# Redesigning a minibinder against an IS110-like transposase protein

The target was the transposase IS110-like N-terminal domain-containing protein from Pseudomonadota.

Target sequence: MQNVTLIGIDLGKHSFHVHCQDKHGNALLRKKFSRTQLIHFLGSCQAATVVMEACSGAQFMARQIADLGHEPKLIYPQFVRPFVKSNKNDFVDAEAICEAASRPSMRFVKPRRQWPPCIGSGTR

Starting binder sequence: DEEEDEDVRFLITILKGPKIFKYRPPEFFRRMARRLRRILKRMDKNSPLYKKGRKALKKFYKKFGFSEEEEEELQ

A model of the two together, with the target as the first chain:
């Protein structure tokens, strides 16, 4: 794995689907991780932009991603939908998240001084 | 609280695995240790997670040659 600059994460119930790209949009990696495996993977990467949908658990994960030295960005789910391909595999959403984040006009969720607590989903 | 517990587990993971996080400088780990210490001050001292956190902090300070007392003064 080489010059990862963008990492899209689809936050699942028990797993995390990751799609990594270089600066040209070429897919470099697609992999399913547990939470601990995701933390290890992100810690082993050089600083990158890490994007997720703004959903339950995303705020908590974004704080941890920032702690690991990455730049977390959150996208409102309705702005990801147009990029979701019709095939229904577990990586289609992670890829769509990366595509949405790559649009010059994308408006990310506003930064907060403190992320809201994730009730009942703090392990994701 | 659950979110605080998950933060402690996250910080323990980082402090126990510096070989995995080898692209991160020593100051990164110092920041994580200071954050873990802050959280542990608010926790039940009898909880198993508190004990794991203290153990991870002590091992970290020993491994990197820092004094925990000096780190507290810098906070």
């Amino acid at each position: 794995m080489q010059n990862v600059t963008l990492i899209g994460i689809d936050l699942g119930k028990h797993s995390f689907h990751v799609h990594c790209q270089d600066k040209h949009g070429n897919a470099l990696l697609r992999k399913k991780f547990s939470r601990t495996q995701l933390i290890h993977f992100l810690g082993s990467c050089q600083a990158a932009t890490v994007v997720m949908e703004a959903c339950s658990g995303a705020q908590f994960m974004a704080r941890q991603i920032a702690d690991l030295g990455h730049e977390p960005k959150l996208i409102y789910p309705q702005f990801v939908r147009p990029f979701v391909k019709s095939n229904k595999n577990d990586f289609v959403d992670a890829e769509a998240i990366c595509e949405a984040a790559s649009r010059p006009s994308m408006r990310f969720v506003k930064p907060r001084r403190q992320w809201p607590p994730c009730i009942g989903s703090g392990t994701r | 609280d659950e979110e605080e517990d998950e933060d402690v587990r996250f910080l323990i993971t980082i402090l126990k695995g510096p070989k995995i996080f080898k692209y991160r400088p020593p100051e990164f780990f110092r920041r994580m240790a200071r954050r873990l210490r802050r959280i542990l001050k608010r926790m039940d001292k009898n909880s198993p997670l508190y004990k794991k956190g203290r153990k991870a902090l002590k091992k970290f300070y020993k491994k990197f040659g820092f004094s925990e007392e000096e780190e507290e003064e810098l906070q």

All structures and outcomes here were computed by structure prediction, and binding was never measured.

## The first helix and the loop that follows it

The first design, T13M+R24L, was predicted to diminish binding greatly relative to the starting binder, which remained the running best. Thr13, in the binder's first helix, had rested against target Ile39, while loop residue Arg24 had hydrogen-bonded to the backbone of target Cys45 and Leu68. The variant could not be placed reliably on the target. A leucine side chain cannot donate such bonds, a plausible cause, but either replacement could have contributed.

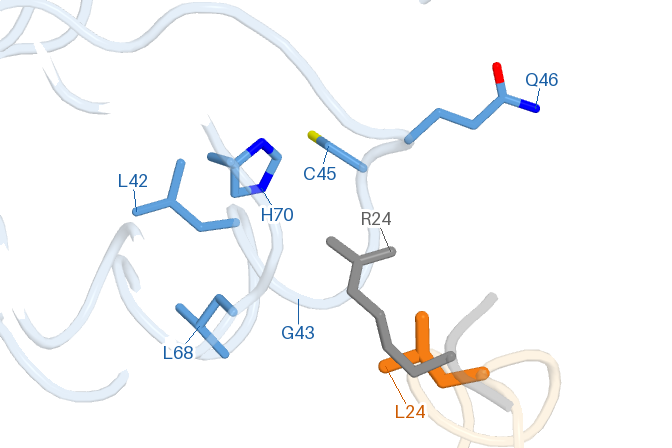
R24L is overlaid on the earlier pose, with the old side chain gray, the new one orange, and target Leu42, Gly43, Cys45, Gln46, Leu68 and His70 blue. Dashes in these pictures mark polar contacts in a single prediction; the text goes by what most predictions agree on, which may be fewer bonds.

Y23E, in the binder's loop, was predicted to diminish binding. Tyr23 had lain against target Ser44, whereas glutamate found no lasting partner. Binder Arg24 gained a hydrogen bond to the backbone of target Gly43, but binder Phe21 lost touch with target Leu68. Trading a broad ring for a charge that prefers water may have unsettled the loop.

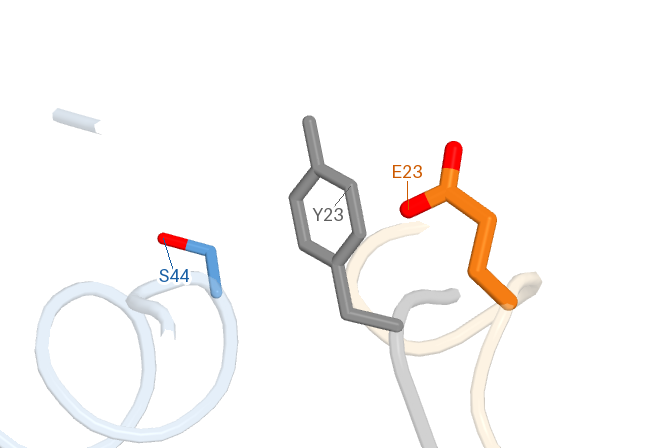
Y23E is shown beside target Ser44.

With I20D, also in the loop, predicted binding was essentially unchanged, and the starting binder stayed the running best. Ile20 had leaned on target His40; aspartate kept that contact and added a hydrogen bond to it. The new bond may only have offset the cost of drawing a carboxylate out of water.

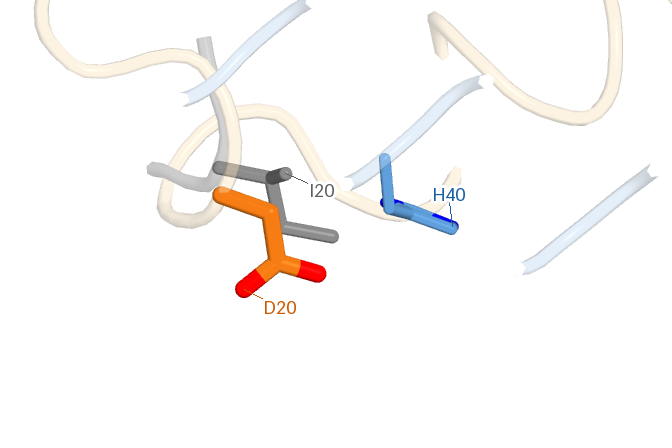
I20D is shown beside target His40.

## Both helices and the loop between them

A steep fall in predicted binding followed F10I+F28Y. Binder Phe10, in the first helix, had nestled among target Ile39, Gln64, Asp67 and Leu68, and binder Phe28, in the second, had met the same Leu68. No dependable complex emerged for the variant. Isoleucine offers less reach than phenylalanine and tyrosine adds a polar hydroxyl, so either might have disturbed this largely nonpolar cluster.

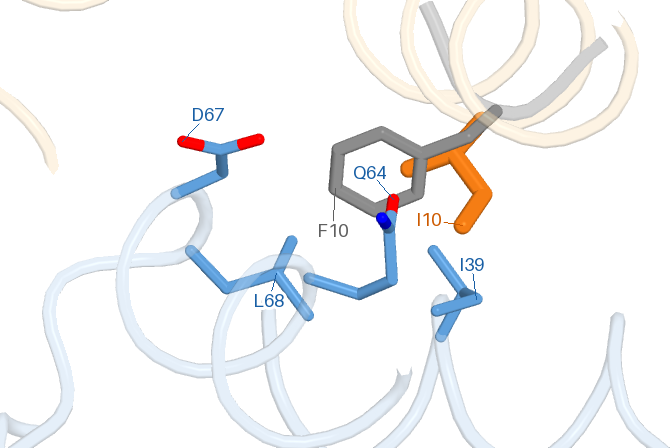
F10I is shown among target Ile39, Gln64, Asp67 and Leu68.

The design D7I+Y23R was predicted to diminish binding. In the binder's first helix, Asp7 had contacted target Phe60 and formed a salt bridge with target Arg63; isoleucine lost the bridge and only grazed Phe60. In the loop, Arg23 merely brushed target Met1, Gln2, Ser44, Cys45 and Gln46, where tyrosine had sat against Ser44. Binder Phe21 also parted from target Leu68, and binder Arg24 lost its bond to the backbone of target Cys45. With both sites loosened, neither replacement could be blamed alone.

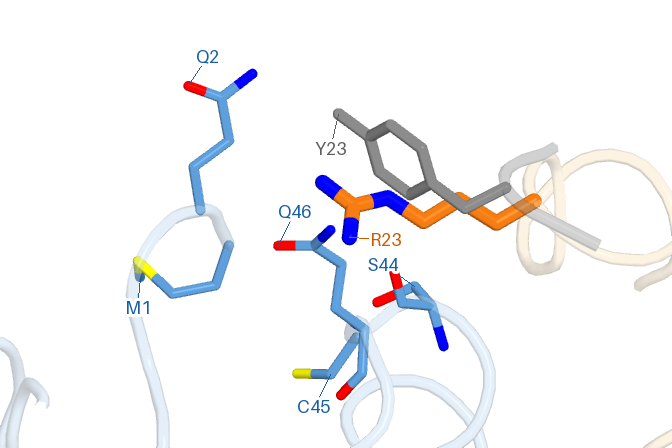
Y23R is shown with target Met1, Gln2, Ser44, Cys45 and Gln46.

On its own, F28I diminished predicted binding. The new side chain in the second helix met target Ile119 instead of target Leu68. Binder Phe21 lost its contacts with target Ile39 and Leu68, which binder Ile14 and Arg24 respectively picked up. The shorter, branched residue apparently could not stand in for the ring against Leu68.

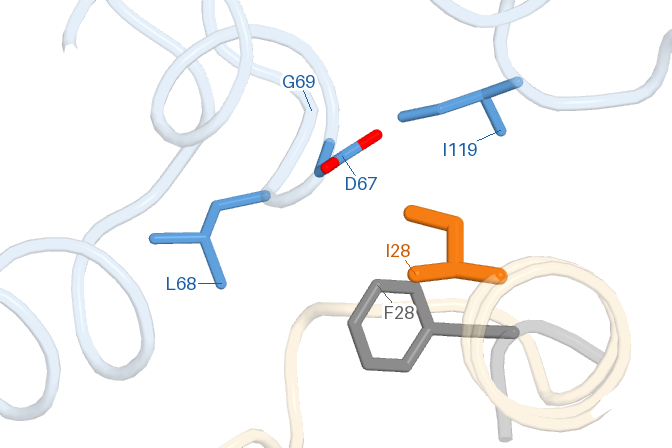
F28I is shown with target Asp67, Leu68, Gly69 and Ile119.

F10I+F28W was predicted to diminish binding sharply. Both binder phenylalanines around target Leu68 were again replaced, and the binder's position became uncertain. A larger ring at position 28 evidently did not make up for a smaller side chain at position 10, although tryptophan's own effect was not isolated.

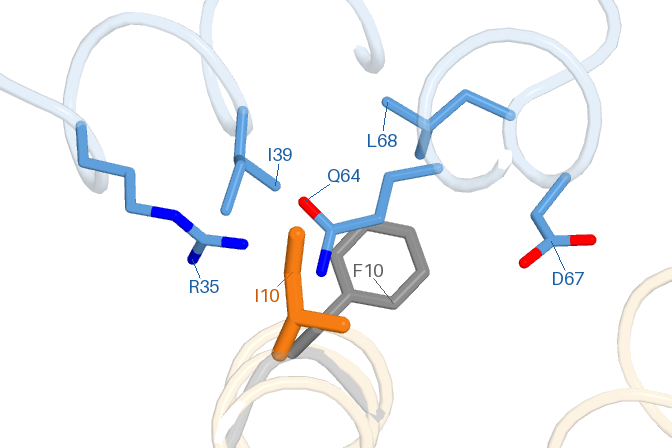
F10I is overlaid on the earlier pose, with target Arg35, Ile39, Gln64, Asp67 and Leu68.

The loop design I20D+F21M was predicted to boost binding and became the running best, carrying both replacements forward. Binder Phe21 had touched target Ile39, His40, Gly43 and Leu68, while Met21 settled on Gly43 alone. Binder Asp20 only skimmed target His40 and Ser44, where isoleucine had pressed on His40. These sparser contacts did not explain the gain. Since I20D alone had been neutral, methionine or the pairing was the likely source, perhaps because a flexible chain fitted the surface over Gly43 more easily.

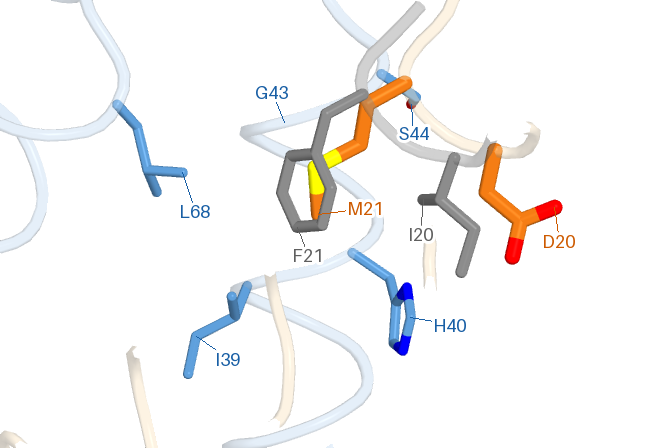
F21M and I20D are shown with target Ile39, His40, Gly43, Ser44 and Leu68.

Repeated on this new running best, F28I was predicted to diminish binding severely. Binder Phe28 had still rested on target Leu68, and without it no trustworthy arrangement was found. The penalty was larger than before, possibly because the ring mattered more once binder residue 21 no longer reached Leu68.

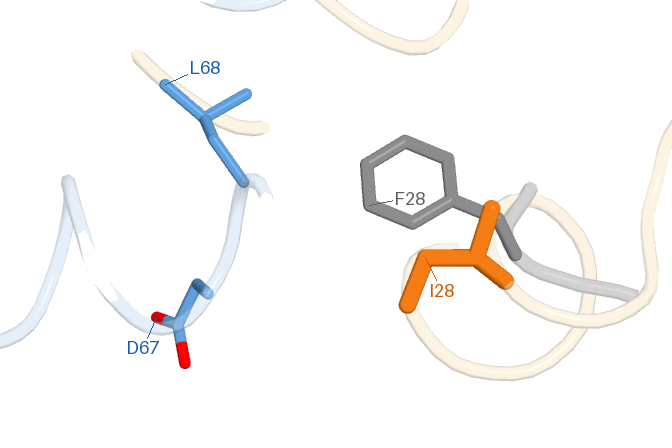
F28I is overlaid on the earlier pose, beside target Asp67 and Leu68.

F10H greatly diminished predicted binding. Binder Phe10 had retained its place among target Ile39, Gln64, Asp67 and Leu68, but the histidine variant could not be positioned with any certainty. Histidine is aromatic yet smaller and more polar, which suggested that the site needed hydrophobic bulk as well as a flat ring.

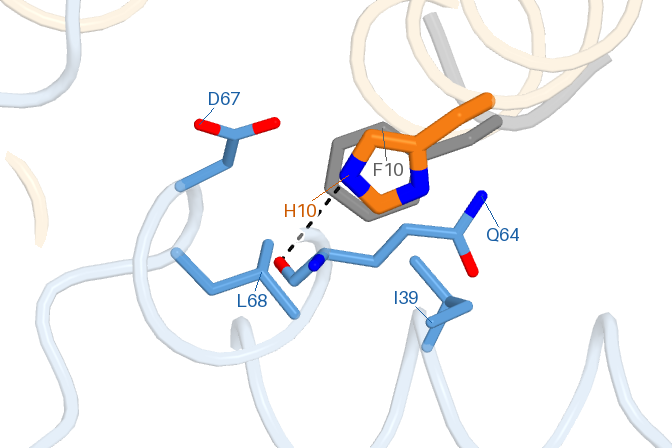
F10H is shown among target Ile39, Gln64, Asp67 and Leu68.

Back in the loop, D20L was predicted to diminish binding. Leucine sat against target His40, where aspartate had made only glancing contact with target His40 and Ser44. Closer packing thus brought no benefit. A polar residue may have suited the Met21 loop better, although isoleucine and aspartate had been interchangeable beside binder Phe21.

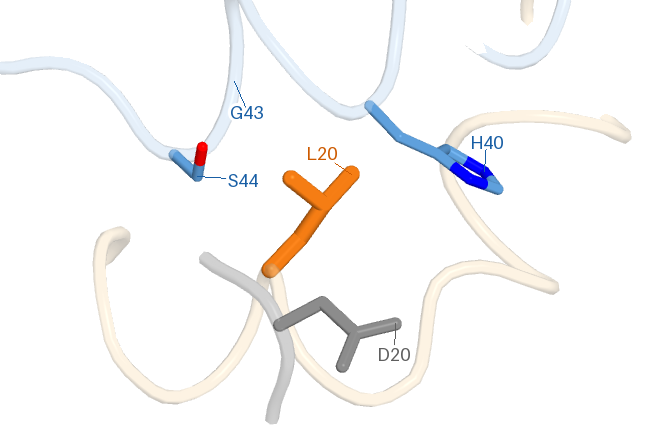
D20L is shown with target His40, Gly43 and Ser44.

Predicted binding was much diminished by I14M, in the first helix. Ile14 had touched target Leu68, and methionine kept that contact while also reaching target Ile39. The contacts did not account for so large a loss; the longer chain may have crowded binder Phe10, which used the same target residues.

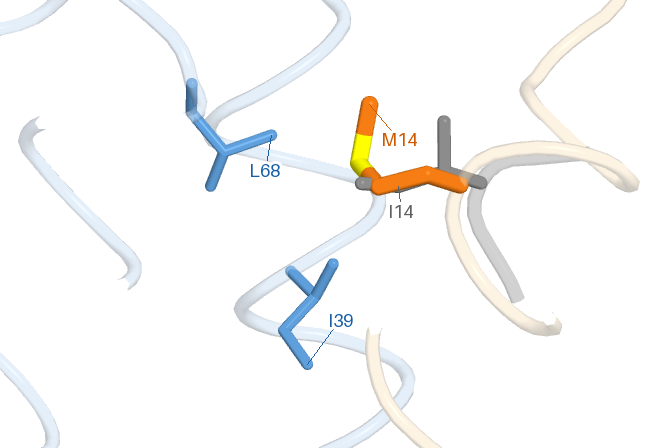
I14M is shown beside target Ile39 and Leu68.

The replacement R24V was predicted to diminish binding drastically. In the running best, binder Arg24 lay against target Gly43 and hydrogen-bonded to target His70 and to the backbone of target Leu42, Cys45 and Leu68. The valine variant had no reliable placement. Arginine's reach and hydrogen-bond donors probably anchored the loop, and valine, like the leucine tried earlier, could not reproduce them.

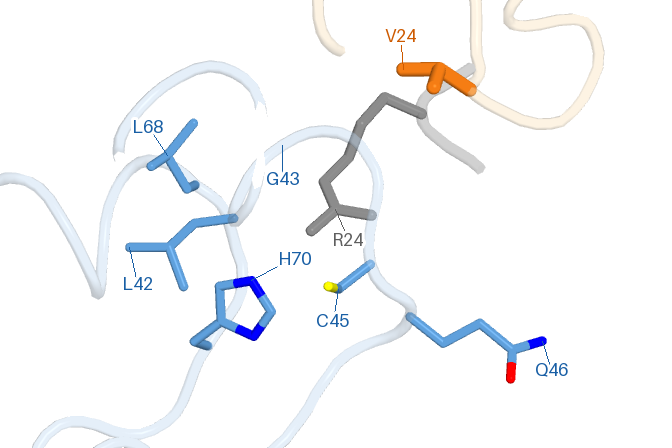
R24V is overlaid on the earlier pose, with target Leu42, Gly43, Cys45, Gln46, Leu68 and His70.

## The helical face, the loop and their surroundings

E6L, in the first helix, boosted predicted binding and joined the running best. Glu6 had contacted target Arg35 and Phe60, forming a salt bridge with that arginine. Leucine gave up the bridge, kept both packing contacts and made a backbone hydrogen bond to target Gln64. Binder Asp20 also closed onto target His40, and binder Tyr23 onto target Cys45. A nonpolar side chain seemed to suit the Phe60 ring and the arginine's aliphatic stem better than a charged one.

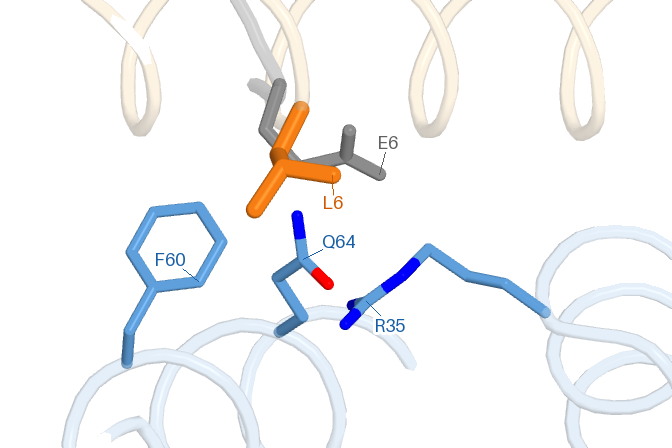
E6L is shown with target Arg35, Phe60 and Gln64.

M21L was predicted to diminish binding by a wide margin. Binder Met21 by now spanned target His40 and Gly43, but leucine touched only Gly43, while binder Ile14 gained contact with target Ile39. As phenylalanine had also fared less well, methionine's slender, unbranched shape probably mattered more than hydrophobicity alone.

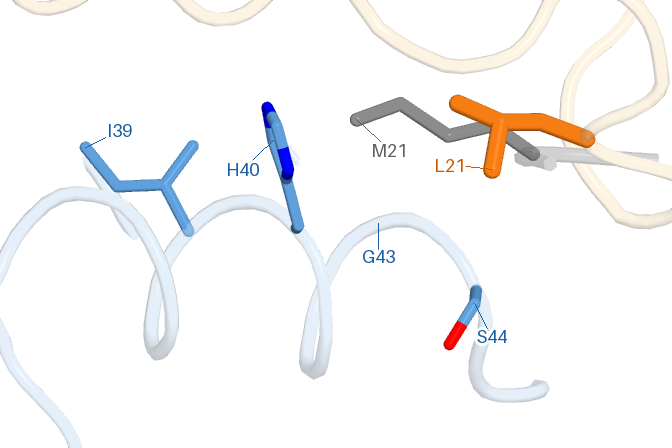
M21L is shown with target Ile39, His40, Gly43 and Ser44.

Tried by itself, F10I strongly diminished predicted binding. Isoleucine kept target Ile39 and Gln64 and added target Phe60, but lost the ring's contacts with target Asp67 and Leu68. It appeared too short to span the patch, and this replacement could have sufficed to explain the losses in both earlier designs that contained it.

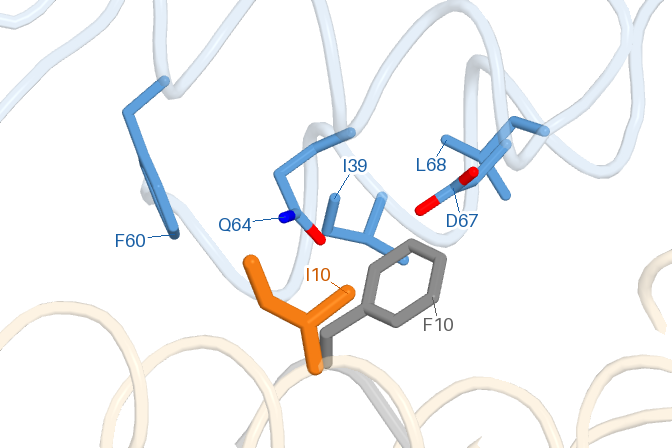
F10I is shown among target Ile39, Phe60, Gln64, Asp67 and Leu68.

F66A, in a loop near the binder's C-terminus, was predicted to boost binding and was carried forward. Neither phenylalanine nor alanine touched the target consistently, so the contacts offered no explanation. An indirect effect on the binder's own fold was possible.

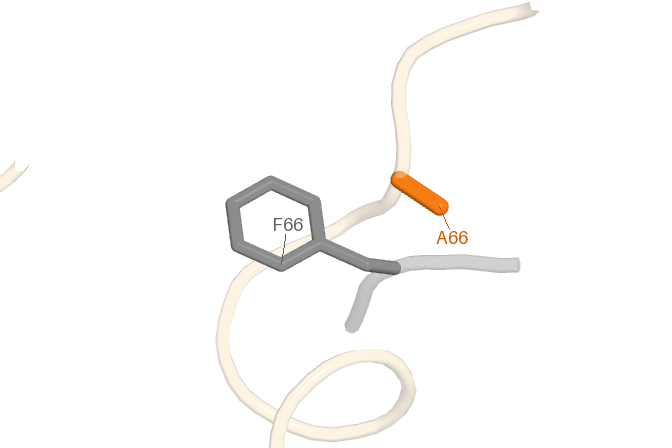
F66A is shown with no target residue near enough to draw.

The design R9L+G17H was predicted to boost binding, and both replacements were kept. Position 9, in the binder's first helix, had no persistent target contact as arginine or leucine. In the loop, Gly17 had likewise had none, but His17 lay against target His40. Binder Arg24 gained a hydrogen bond to the backbone of target Gly43, while binder Thr13 lost contact with target Thr36. The histidine contact was a plausible contributor, though the replacements were never separated.

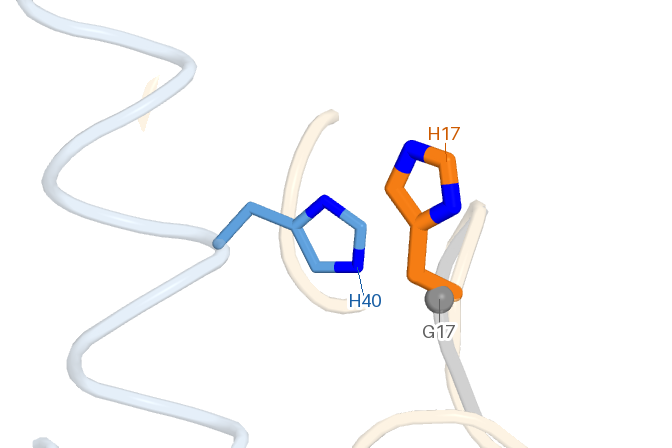
G17H is shown beside target His40.

## The whole interface

The best design overall was E6L+R9L+G17H+I20D+F21M+F66A, a combination predicted to boost binding greatly over the start, with a confidently modelled interface.

Final binder sequence: DEEEDLDVLFLITILKHPKDMKYRPPEFFRRMARRLRRILKRMDKNSPLYKKGRKALKKFYKKFGASEEEEEELQ

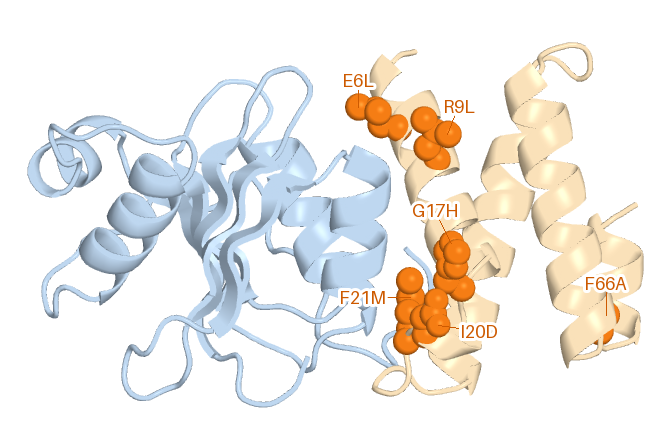
The final complex is shown with the target pale blue, the binder pale orange and the side chains that differ from the start as orange spheres.

The predictions favored a hydrophobic center around target Ile39 and Leu68, supplied by binder Phe10, Ile14 and Phe28. Beside target Phe60, they preferred leucine to glutamate at binder position 6. Binder Asp7 kept its salt bridge to target Arg63, though its value was never tested alone.

In the binder's loop, they favored arginine at position 24 for hydrogen bonds to the target backbone, flexible methionine at 21 over target His40 and Gly43, and tyrosine at 23. Binder Asp20 and His17 gave target His40 polar partners, although the histidine was only seen together with Leu9. Away from the interface, alanine was preferred to phenylalanine at binder position 66.

The binder changes to avoid, by these predictions, were smaller or more polar residues at 10, isoleucine at 28, methionine at 14, leucine at 20 or 21, glutamate at 23, and short nonpolar side chains at 24.